# Nanobody variants against a helix and strand surface of guanylate kinase

The binder covers a patch of *Bacteroides thetaiotaomicron* guanylate kinase formed mainly by a helix and a short strand. Both are rich in glutamate, and each carries a tyrosine and small nonpolar side chains. All structures and outcomes here are computed rather than measured, so every effect on binding is a prediction.

Target sequence: MSTFSVFNFQFSIKQMTGKLIIFSAPSGSGKSTIINYLLTQNLNLAFSISATSRPPRGTEKHGVEYFFLTPEEFRCRIENNEFLEYEEVYKDRYYGTLKEQVEKQLEKGQNVVFDLDVVGGCNIKKYYGERALSIFVQPPSIEELRCRLTGRGTDEPEVIECRIAKAEYEMTFAPQFDRVIVNDDLEAAKAETLEVIKEFLNKE

Starting nanobody (VHH) sequence: QLQLVESGGGLVQAGGSMRLSCAASRNDRIIRMGWHRQAPGKQRELVAKILFGRPYYADSVKGRFTISRDNTKNTVYLQMNSLKVEDTAVYYCAAIIYWDDELYWGQGTQVTVSS

Backbone model:
């Protein structure tokens, strides 16, 4: 009985569990473009499906766009430590990521993608350890980022200054990530990121 | 929604001192807090701010005004010394939180410096 159970457990884990890919980047680093490219590369990548306390809209379905909870159920699960992360964006309007839902996606063999800020990314990497690859995408320099932000011509200087300061802060986290991708040439950054992810996904 | 509540404004004689306070309603990561002012007929201008812990001052107030922040209370203070008539304005607290790039504004407090 117990010997058989141990054998089946080990066998199931090796054959069925997906991995996690965590992205963080300063604003303006091209992260979204790189992630969208990777989603088309037949890597069985999927974003985590969030839980929310808002009701479904239009044709939305539970377990597809969101896991729809009541505000009361959401709070109960917060108290039971069931979320990897959550936020109340205004009264009774919650968004979050259920630990159990991520594990279900992984057990289906999906490779789950997180797009997180630097602190959130480091925390999720710590929680999952070797099951996750953390990737930081950055511009080649703060001066290049300034040029990109200023060249848009639509943002107030005070907002640009704040984004630059935020990017400087965020880049201090780069050494804590497993890999750093410098997006100087977008096509090269896409190719480099794809190779890094393929290498990780093929590890045992 | 971040709410900012200013206090401390009023009437003061030229050469006097005044301290403004601004409390934030939440413990969100606030990366920038500061003060702007708008005198009658003029555009709103930066007075002082703390951005990632570093203070910055407009040239017109350097050496006279001091900005400080109490992170335990999510409150920023503006100590205004050697006040001049040209410091008369509505003073607005403003903040940016880490999670978005929007400036959140307080309701403003009137500072009137009489000669």
């Amino acid at each position: 009985m117990s010997t058989f159970s141990v054998f089946n457990f080990q066998f199931s884990i090796k054959q069925m569990t997906g991995k996690l890919i965590i992205f963080s980047a300063p604003s303006g680093s091209g992260k979204s473009t790189i992630i969208n490219y990777l989603l088309t590369q037949n890597l069985n990548l999927a974003f985590s499906i969030s839980a929310t306390s808002r009701p479904p809209r239009g044709t939305e379905k539970h377990g597809v766009e969101y896991f729809f909870l009541t505000p009361e159920e959401f709070r109960c699960r917060i108290e039971n430590n069931e979320f990897l992360e959550y936020e109340e964006v205004y009264k009774d309007r919650y968004y979050g990521t259920l630990k159990e839902q991520v594990e279900k996606q992984l057990e289906k063999g999906q490779n789950v993608v997180f797009d997180l800020d630097v602190v959130g990314g480091c925390n999720i990497k710590k929680y999952y350890g070797e099951r996750a690859l953390s990737i930081f995408v950055q511009p080649p320099s703060i001066e290049e980022l300034r040029c990109r932000l200023t060249g848009r011509g639509t943002d107030e200087p005070e907002v640009i200054e704040c984004r630059i300061a935020k990017a400087e802060y965020e880049m201090t986290f780069a050494p804590q990530f497993d890999r750093v991708i410098v997006n100087d040439d977008l096509e090269a950054a896409k190719a480099e990121t794809l190779e890094v992810i393929k290498e990780f996904l093929n590890k045992e | 929604q971040l709410q900012l509540v200013e206090s401390g404004g009023g009437l003061v004689q030229a050469g006097g001192s005044m301290r403004l306070s601004c409390a934030a309603s939440r413990n969100d990561r606030i990366i920038r807090m500061g003060w702007h002012r708008q005198a009658p007929g003029k555009q709103r201008e930066l007075v002082a701010k703390i951005l990632f812990g570093r203070p910055y001052y407009a040239d017109s107030v350097k050496g006279r005004f001091t900005i400080s922040r109490d992170n335990t209370k999510n409150t920023v203070y503006l100590q205004m010394n050697s006040l001049k008539v040209e410091d008369t304005a509505v003073y607005y607290c403003a903040a940016i939180i880490y999670w978005d790039d929007e400036l959140y504004w307080g309701q403003g407090t009137q500072v009137t410096v009489s000669s």

Numbering runs sequentially along each chain and follows no antibody scheme. Initially, binder I31, L51, F52, I96 and Y98 lie against the target helix, while binder R32, K49 and D101 form salt bridges with it. Each design places swaps in the binding loops (CDRs) of the best design so far and is compared with that design.

## The helix face and the neighboring strand

Design 1 combines L51M in CDR2 with Y98W in CDR3 and gives a large predicted loss. Binder L51 originally rests on target E161 and A165, while binder Y98 lies against target K166 and Y169 and hydrogen bonds to E170. Tryptophan is bulkier and lacks the tyrosine hydroxyl, which may matter, but the variant cannot be placed reliably and either swap could be responsible.

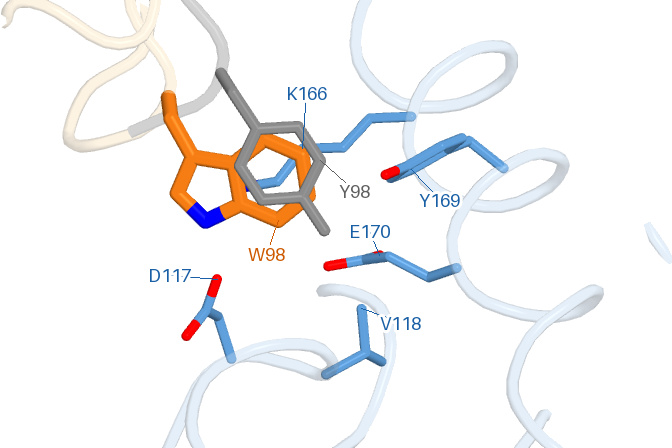
Y98W beside target D117, K166, Y169 and E170, with the old side chain gray, the new one orange and target residues blue. Each close-up shows one of several predicted models, with close polar atoms joined by dashes; the discussion ignores those that don't recur across predictions.

With R32N in CDR1 and F52E in CDR2, design 2 shows essentially no predicted change. Binder position 32 gives up its salt bridge to target E158, and position 52 moves from target A165, K166 and Y169 to Y169 and T172. The whole binder shifts, and a new salt bridge from its R29 to target D117 may help offset the lost contacts.

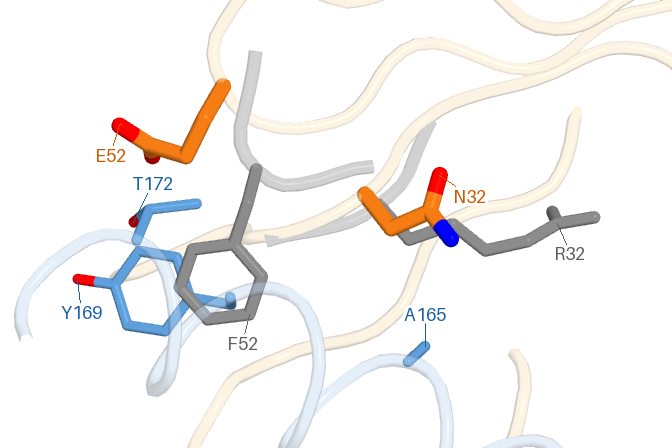
F52E and R32N with target A165, Y169 and T172, the old binder laid onto the new pose.

Design 3 carries K49H in CDR2 and W99Y in CDR3, and predicted binding stays about level. Histidine loses the lysine's salt bridge to target E161. Tyrosine trades packing on target D117 for contact with V89 and a hydrogen bond to E87, so the effects may cancel. The starting sequence remains the best design so far.

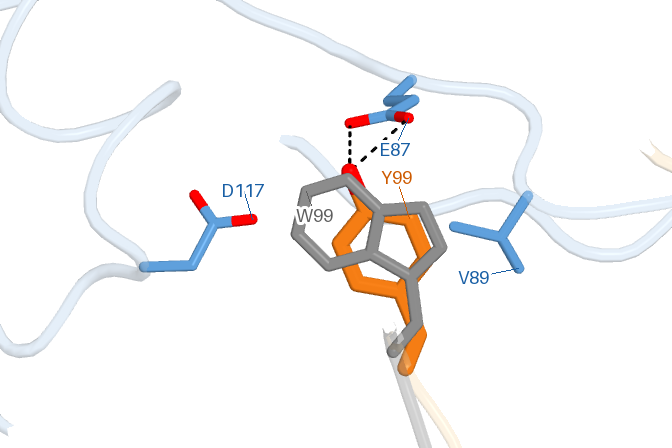
W99Y with target E87, V89 and D117.

D28F in CDR1 and E102R in CDR3 bring design 4 a slight predicted gain. Where aspartate has no stable partner, binder F28 lies along target E88, V89, Y90 and K91, and neighboring binder R29 gains a salt bridge to target D117. Position 102 makes no lasting contact before or after. Added packing on the strand is a plausible cause, though it is not isolated. Both swaps carry forward.

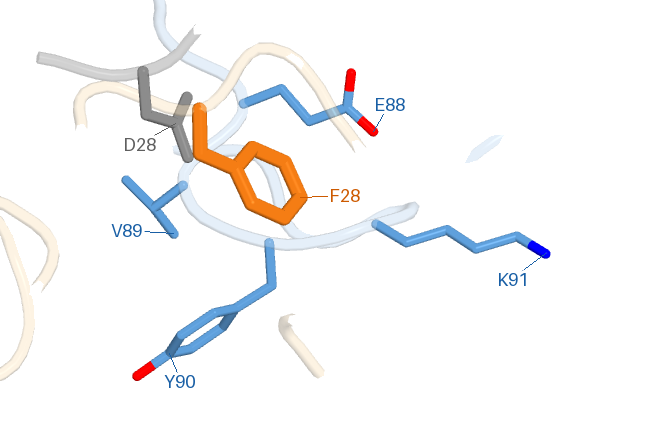
D28F with target E88, V89, Y90 and K91.

## The helix center and the loops around it

Design 5 pairs R32E with L51Y, and the result is a large predicted loss. The first swap puts an acid where arginine pairs with target E158, inviting repulsion. The second puts a broad ring where leucine fits against target E161, C162 and A165, risking crowding. Both explanations are inferences, since no dependable binding arrangement emerges.

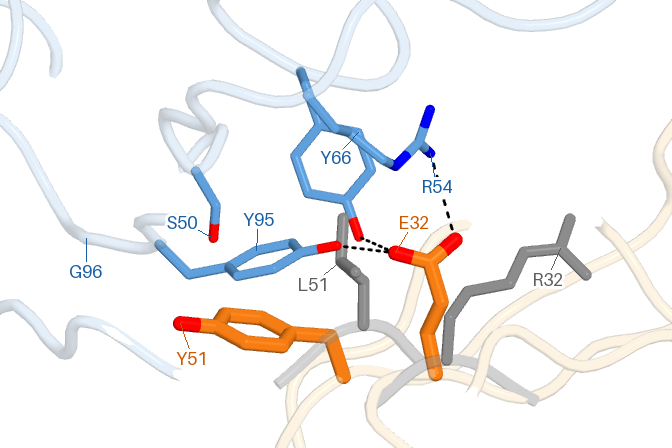
L51Y and R32E with target S50, R54, Y66, Y95 and G96, the old binder laid onto the new pose.

For design 6, F28L and the CDR3 swap L103F leave the prediction about the same. Binder L28 only grazes target E88, giving up the ring's packing along the strand. Binder F103, however, settles on target E158 and V159, where leucine scarcely reaches E158. Packing gained on the helix may balance packing lost on the strand, and neither swap is kept.

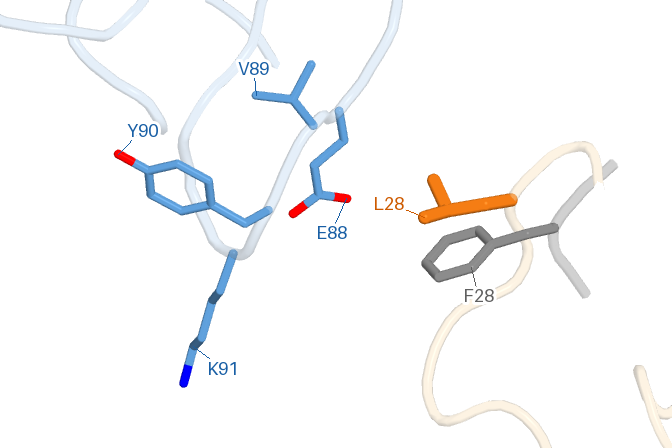
F28L with target E88, V89, Y90 and K91.

The adjacent CDR2 swaps L51K and F52Y produce a large predicted loss in design 7. The original pair covers the target helix around C162, A165 and Y169. Burying a lysine charge there could be costly, as could fitting in an extra hydroxyl, but the modeled complex is too uncertain to distinguish these possibilities.

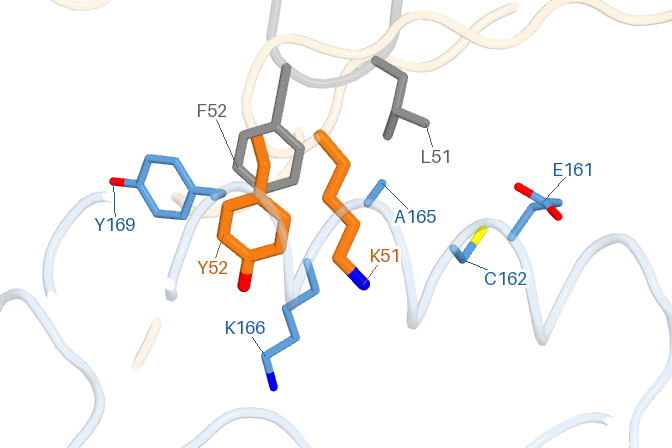
F52Y and L51K with target E161, C162, A165, K166 and Y169.

Design 8 introduces L51H, I96Y and W99M, also with a large predicted loss. Binder L51 and I96 both touch target C162 beforehand, and polar rings may fit poorly against this small residue. Methionine cannot donate the hydrogen bond that binder W99 now makes to target E87. The new contacts cannot be read with confidence.

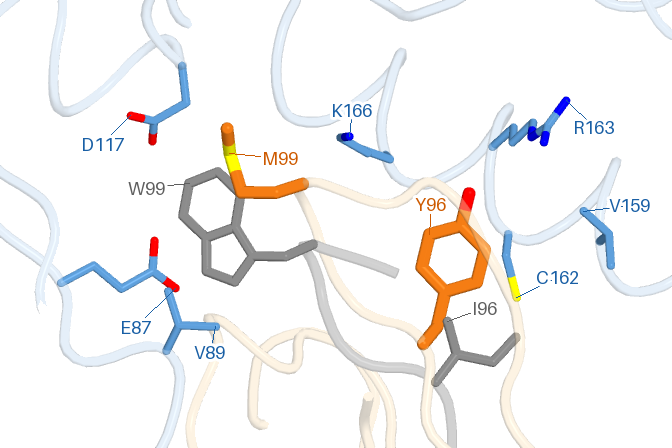
W99M and I96Y with target E87, V89, D117, C162 and K166.

In design 9, I31W in CDR1 accompanies W99H, and the predicted loss is again large. A much bigger side chain replaces the isoleucine on target C162, while a smaller ring replaces the tryptophan spanning target E87, V89 and D117. Crowding at one site or reduced coverage at the other could explain why no convincing pose appears.

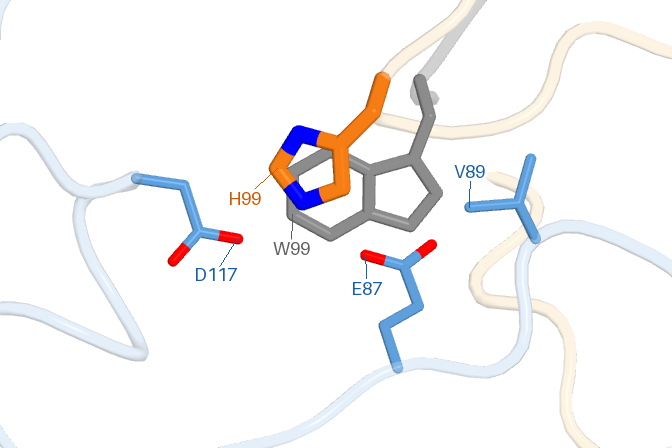
W99H with target E87, V89 and D117.

## CDR1 along the strand edge

Design 10 joins F28L to the CDR3 swap I97F and shows a predicted loss. Binder L28 retains packing only on target Y90, and binder F97 loses the isoleucine's faint contact with target V89. The salt bridges from binder R29 to target D117 and binder R32 to target E158 also disappear. The tolerance of F28L in design 6 casts suspicion on I97F, although L103F may have compensated there.

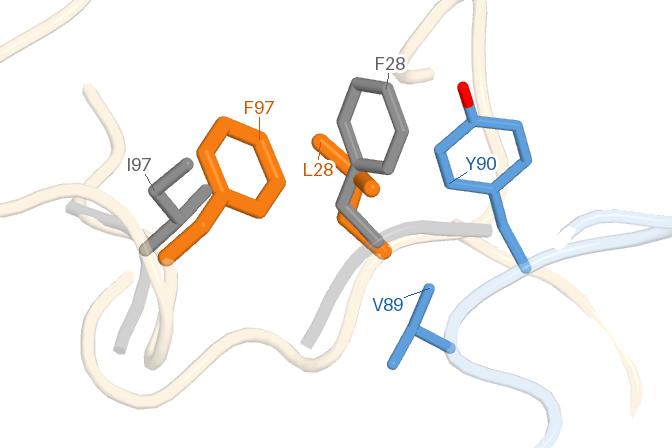
F28L and I97F with target V89 and Y90, the old binder laid onto the new pose.

F28V and R29T together lead to a large predicted loss in design 11. Valine offers less surface than the phenylalanine on the target strand. Threonine lacks the charge and reach with which binder R29 pairs with target D117 and hydrogen bonds to target Y169. Removing both supports may release CDR1, but the variant's placement is unresolved.

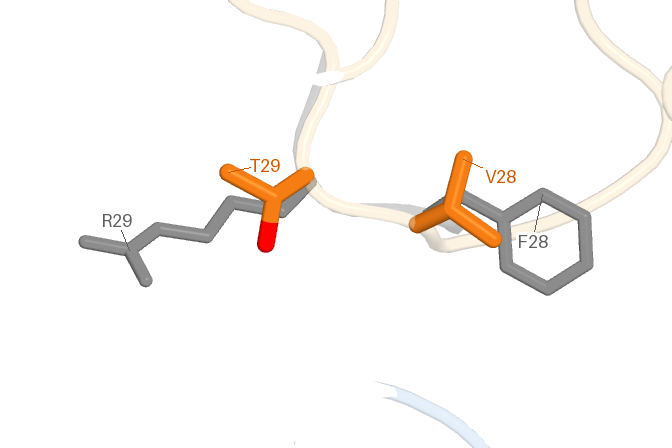
F28V and R29T, with the old binder laid onto the new pose.

## Along the helix and across to CDR3

Design 12 combines R32H, F52V and the CDR3 swap Y104F for a predicted gain. Binder H32 loses the salt bridge to target E158, and binder F104 loses a light touch on target Y90. As the pose shifts, position 52 leaves target A165 and K166 to sit on Y169 and T172, while binder R29 gains a salt bridge to target E87 and packing on V119. The new seating may account for the gain, though a shift in design 2 brings none. All three swaps carry forward.

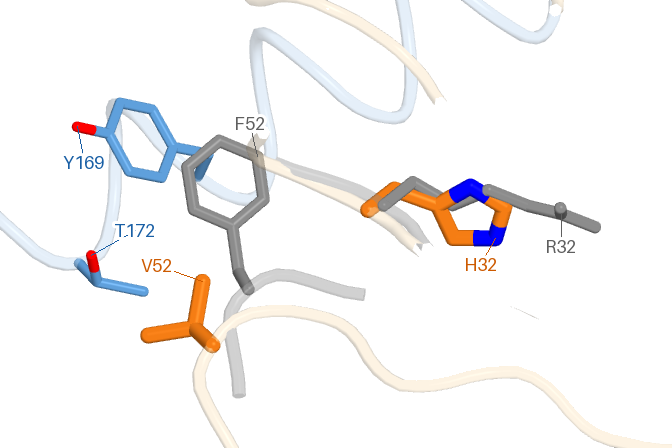
F52V and R32H with target Y169 and T172, the old binder laid onto the new pose.

Adding Y56D in CDR2 and D100E in CDR3 gives design 13 a further predicted gain. Binder D100 hydrogen bonds to target Y90, whereas the longer glutamate lies against that ring and bonds through its backbone to target K166. Its extra methylene may improve the fit. Position 56 has no persistent contact in either form, so contacts cannot explain any part it plays. This becomes the best design so far.

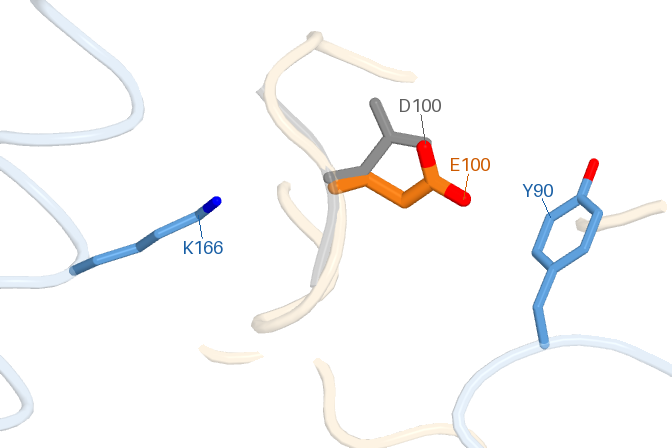
D100E with target Y90 and K166.

Design 14, with R54K in CDR2 and W99Y, registers a predicted loss. Neither side chain at binder position 54 engages the target steadily. Binder Y99 keeps the tryptophan's contacts with target E87 and V89 and exchanges packing on D117 for a hydrogen bond. Elsewhere, binder R29 and L51 each lose an interaction with target Y169, but other contacts form, leaving the cause unclear.

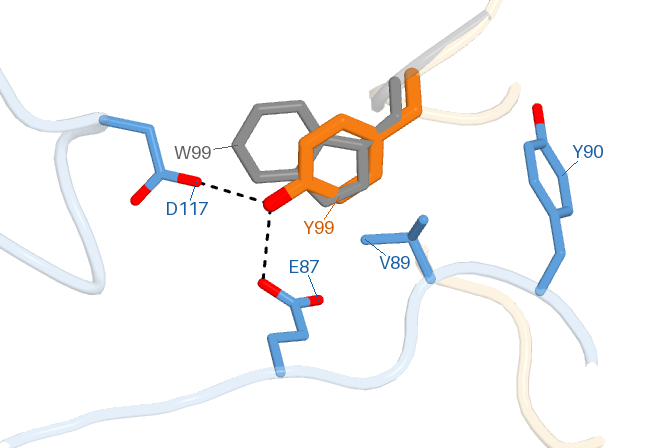
W99Y with target E87, V89, Y90 and D117.

H32R and F104Y restore two starting residues in design 15, yielding a predicted gain. Histidine has no stable partner, but arginine forms a salt bridge to target E161, a helical turn from its earlier partner E158. Binder I31 also gains packing on target A165. Position 104 stays out of steady contact, making the charge pair the likelier explanation. Both swaps are kept.

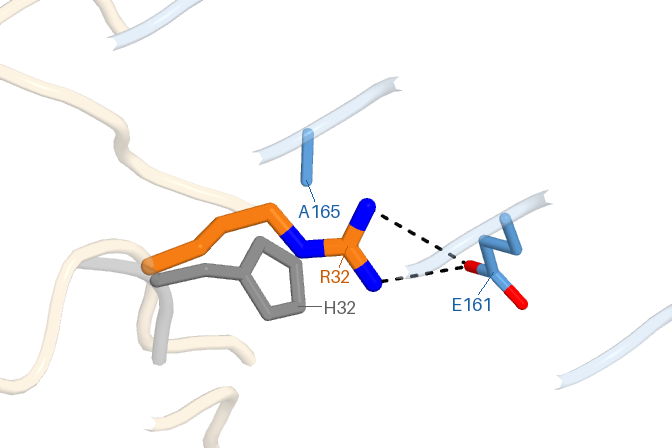
H32R with target E161 and A165.

## Around the target's tyrosines

Design 16 carries F28K and Y98N and suffers a large predicted loss. Binder position 28 leaves target Y90 for E87 and the backbone of E88. Binder N98 preserves the backbone hydrogen bond to target K166 but loses the ring's packing on D117, Y169 and E170, along with the hydrogen bond to E170. Binder R29 also parts from target V119 and Y169. The missing tyrosine probably matters, though F28K may contribute.

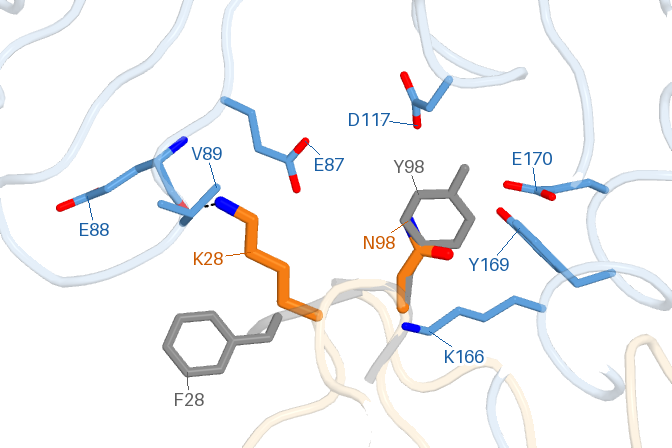
Y98N and F28K with target E87, E88, D117, K166, Y169 and E170.

E100Q and R102Y make little predicted difference in design 17. Glutamine packs against and hydrogen bonds to target Y90, replacing the glutamate's backbone bond to target K166. Either residue at binder position 102 merely brushes target E158 and C162. The two charges appear dispensable when removed together, and the swaps are not retained.

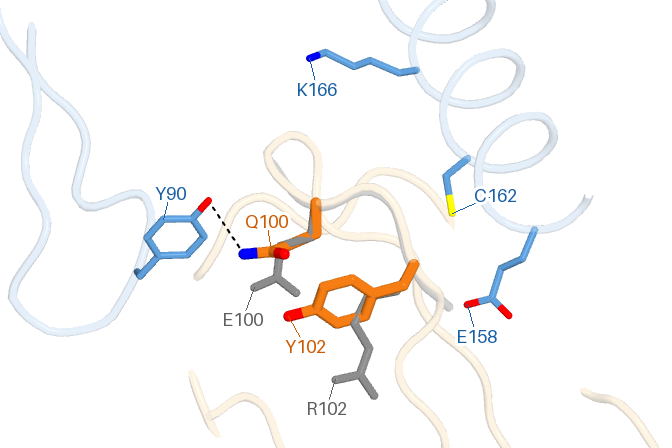
E100Q and R102Y with target Y90, E158, C162 and K166.

Design 18 pairs F28L with V52A and is predicted to be on a par with the best design so far. Leucine gives up packing on target Y90 and only skims E88, while alanine keeps target T172 but loses Y169. New contacts, including a salt bridge from binder R26 to target E88, may make up for the smaller side chains. Neither swap carries forward.

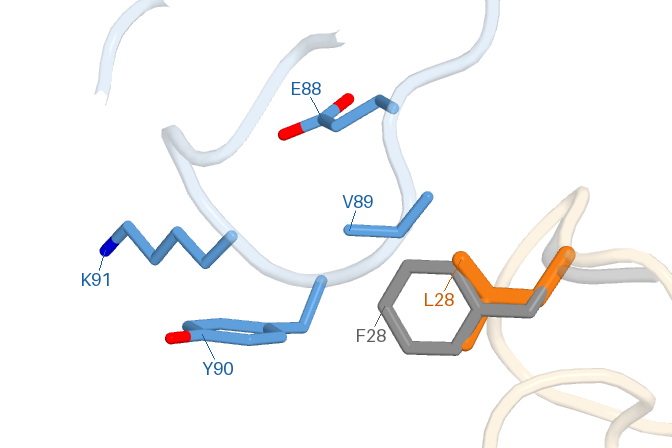
F28L with target E88, V89, Y90 and K91.

## The whole interface

Design 15 is the best overall, with a confidently modeled interface and a large predicted gain over the start. It differs from the starting nanobody by D28F, F52V, Y56D, D100E and E102R.

Final sequence: QLQLVESGGGLVQAGGSMRLSCAASRNFRIIRMGWHRQAPGKQRELVAKILVGRPDYADSVKGRFTISRDNTKNTVYLQMNSLKVEDTAVYYCAAIIYWEDRLYWGQGTQVTVSS

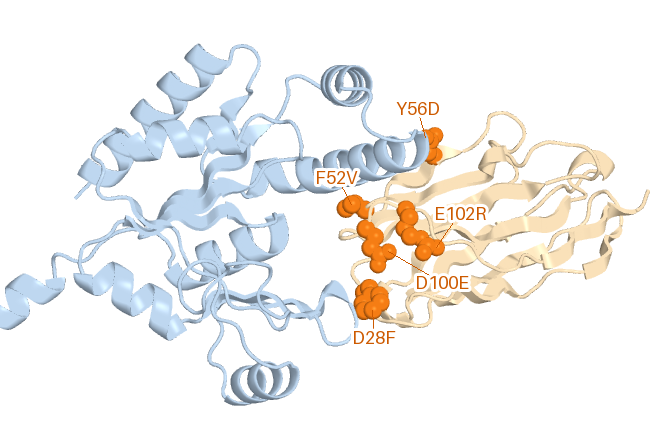
The whole final complex, with the target pale blue, the binder pale orange and side chains that differ from the start as orange spheres.

On the target helix, the predictions favor moderate aliphatic side chains: binder I31 and L51 around target A165 and Y169, and binder I96 on target C162. Binder position 52, near target T172, needs no ring. Valine serves there, and alanine is tolerated in the pairing tried.

Aromatic side chains that can hydrogen bond are favored in CDR3, with binder Y98 on target D117, Y169 and E170, and binder W99 on target E87, V89 and D117. Binder F28 adds packing on target Y90, although leucine can sometimes stand in. Complementary charges complete the modeled interface: binder R29 with target E87 and D117, binder R32 with target E161, and binder D101 with target R163 and K166.

The predictions disfavor designs that put rings at binder positions 31, 51 or 96, otherwise replace L51 or Y98, shorten R29, or reverse the charge at position 32. Because every design combines swaps, these cautions apply most firmly to the combinations examined.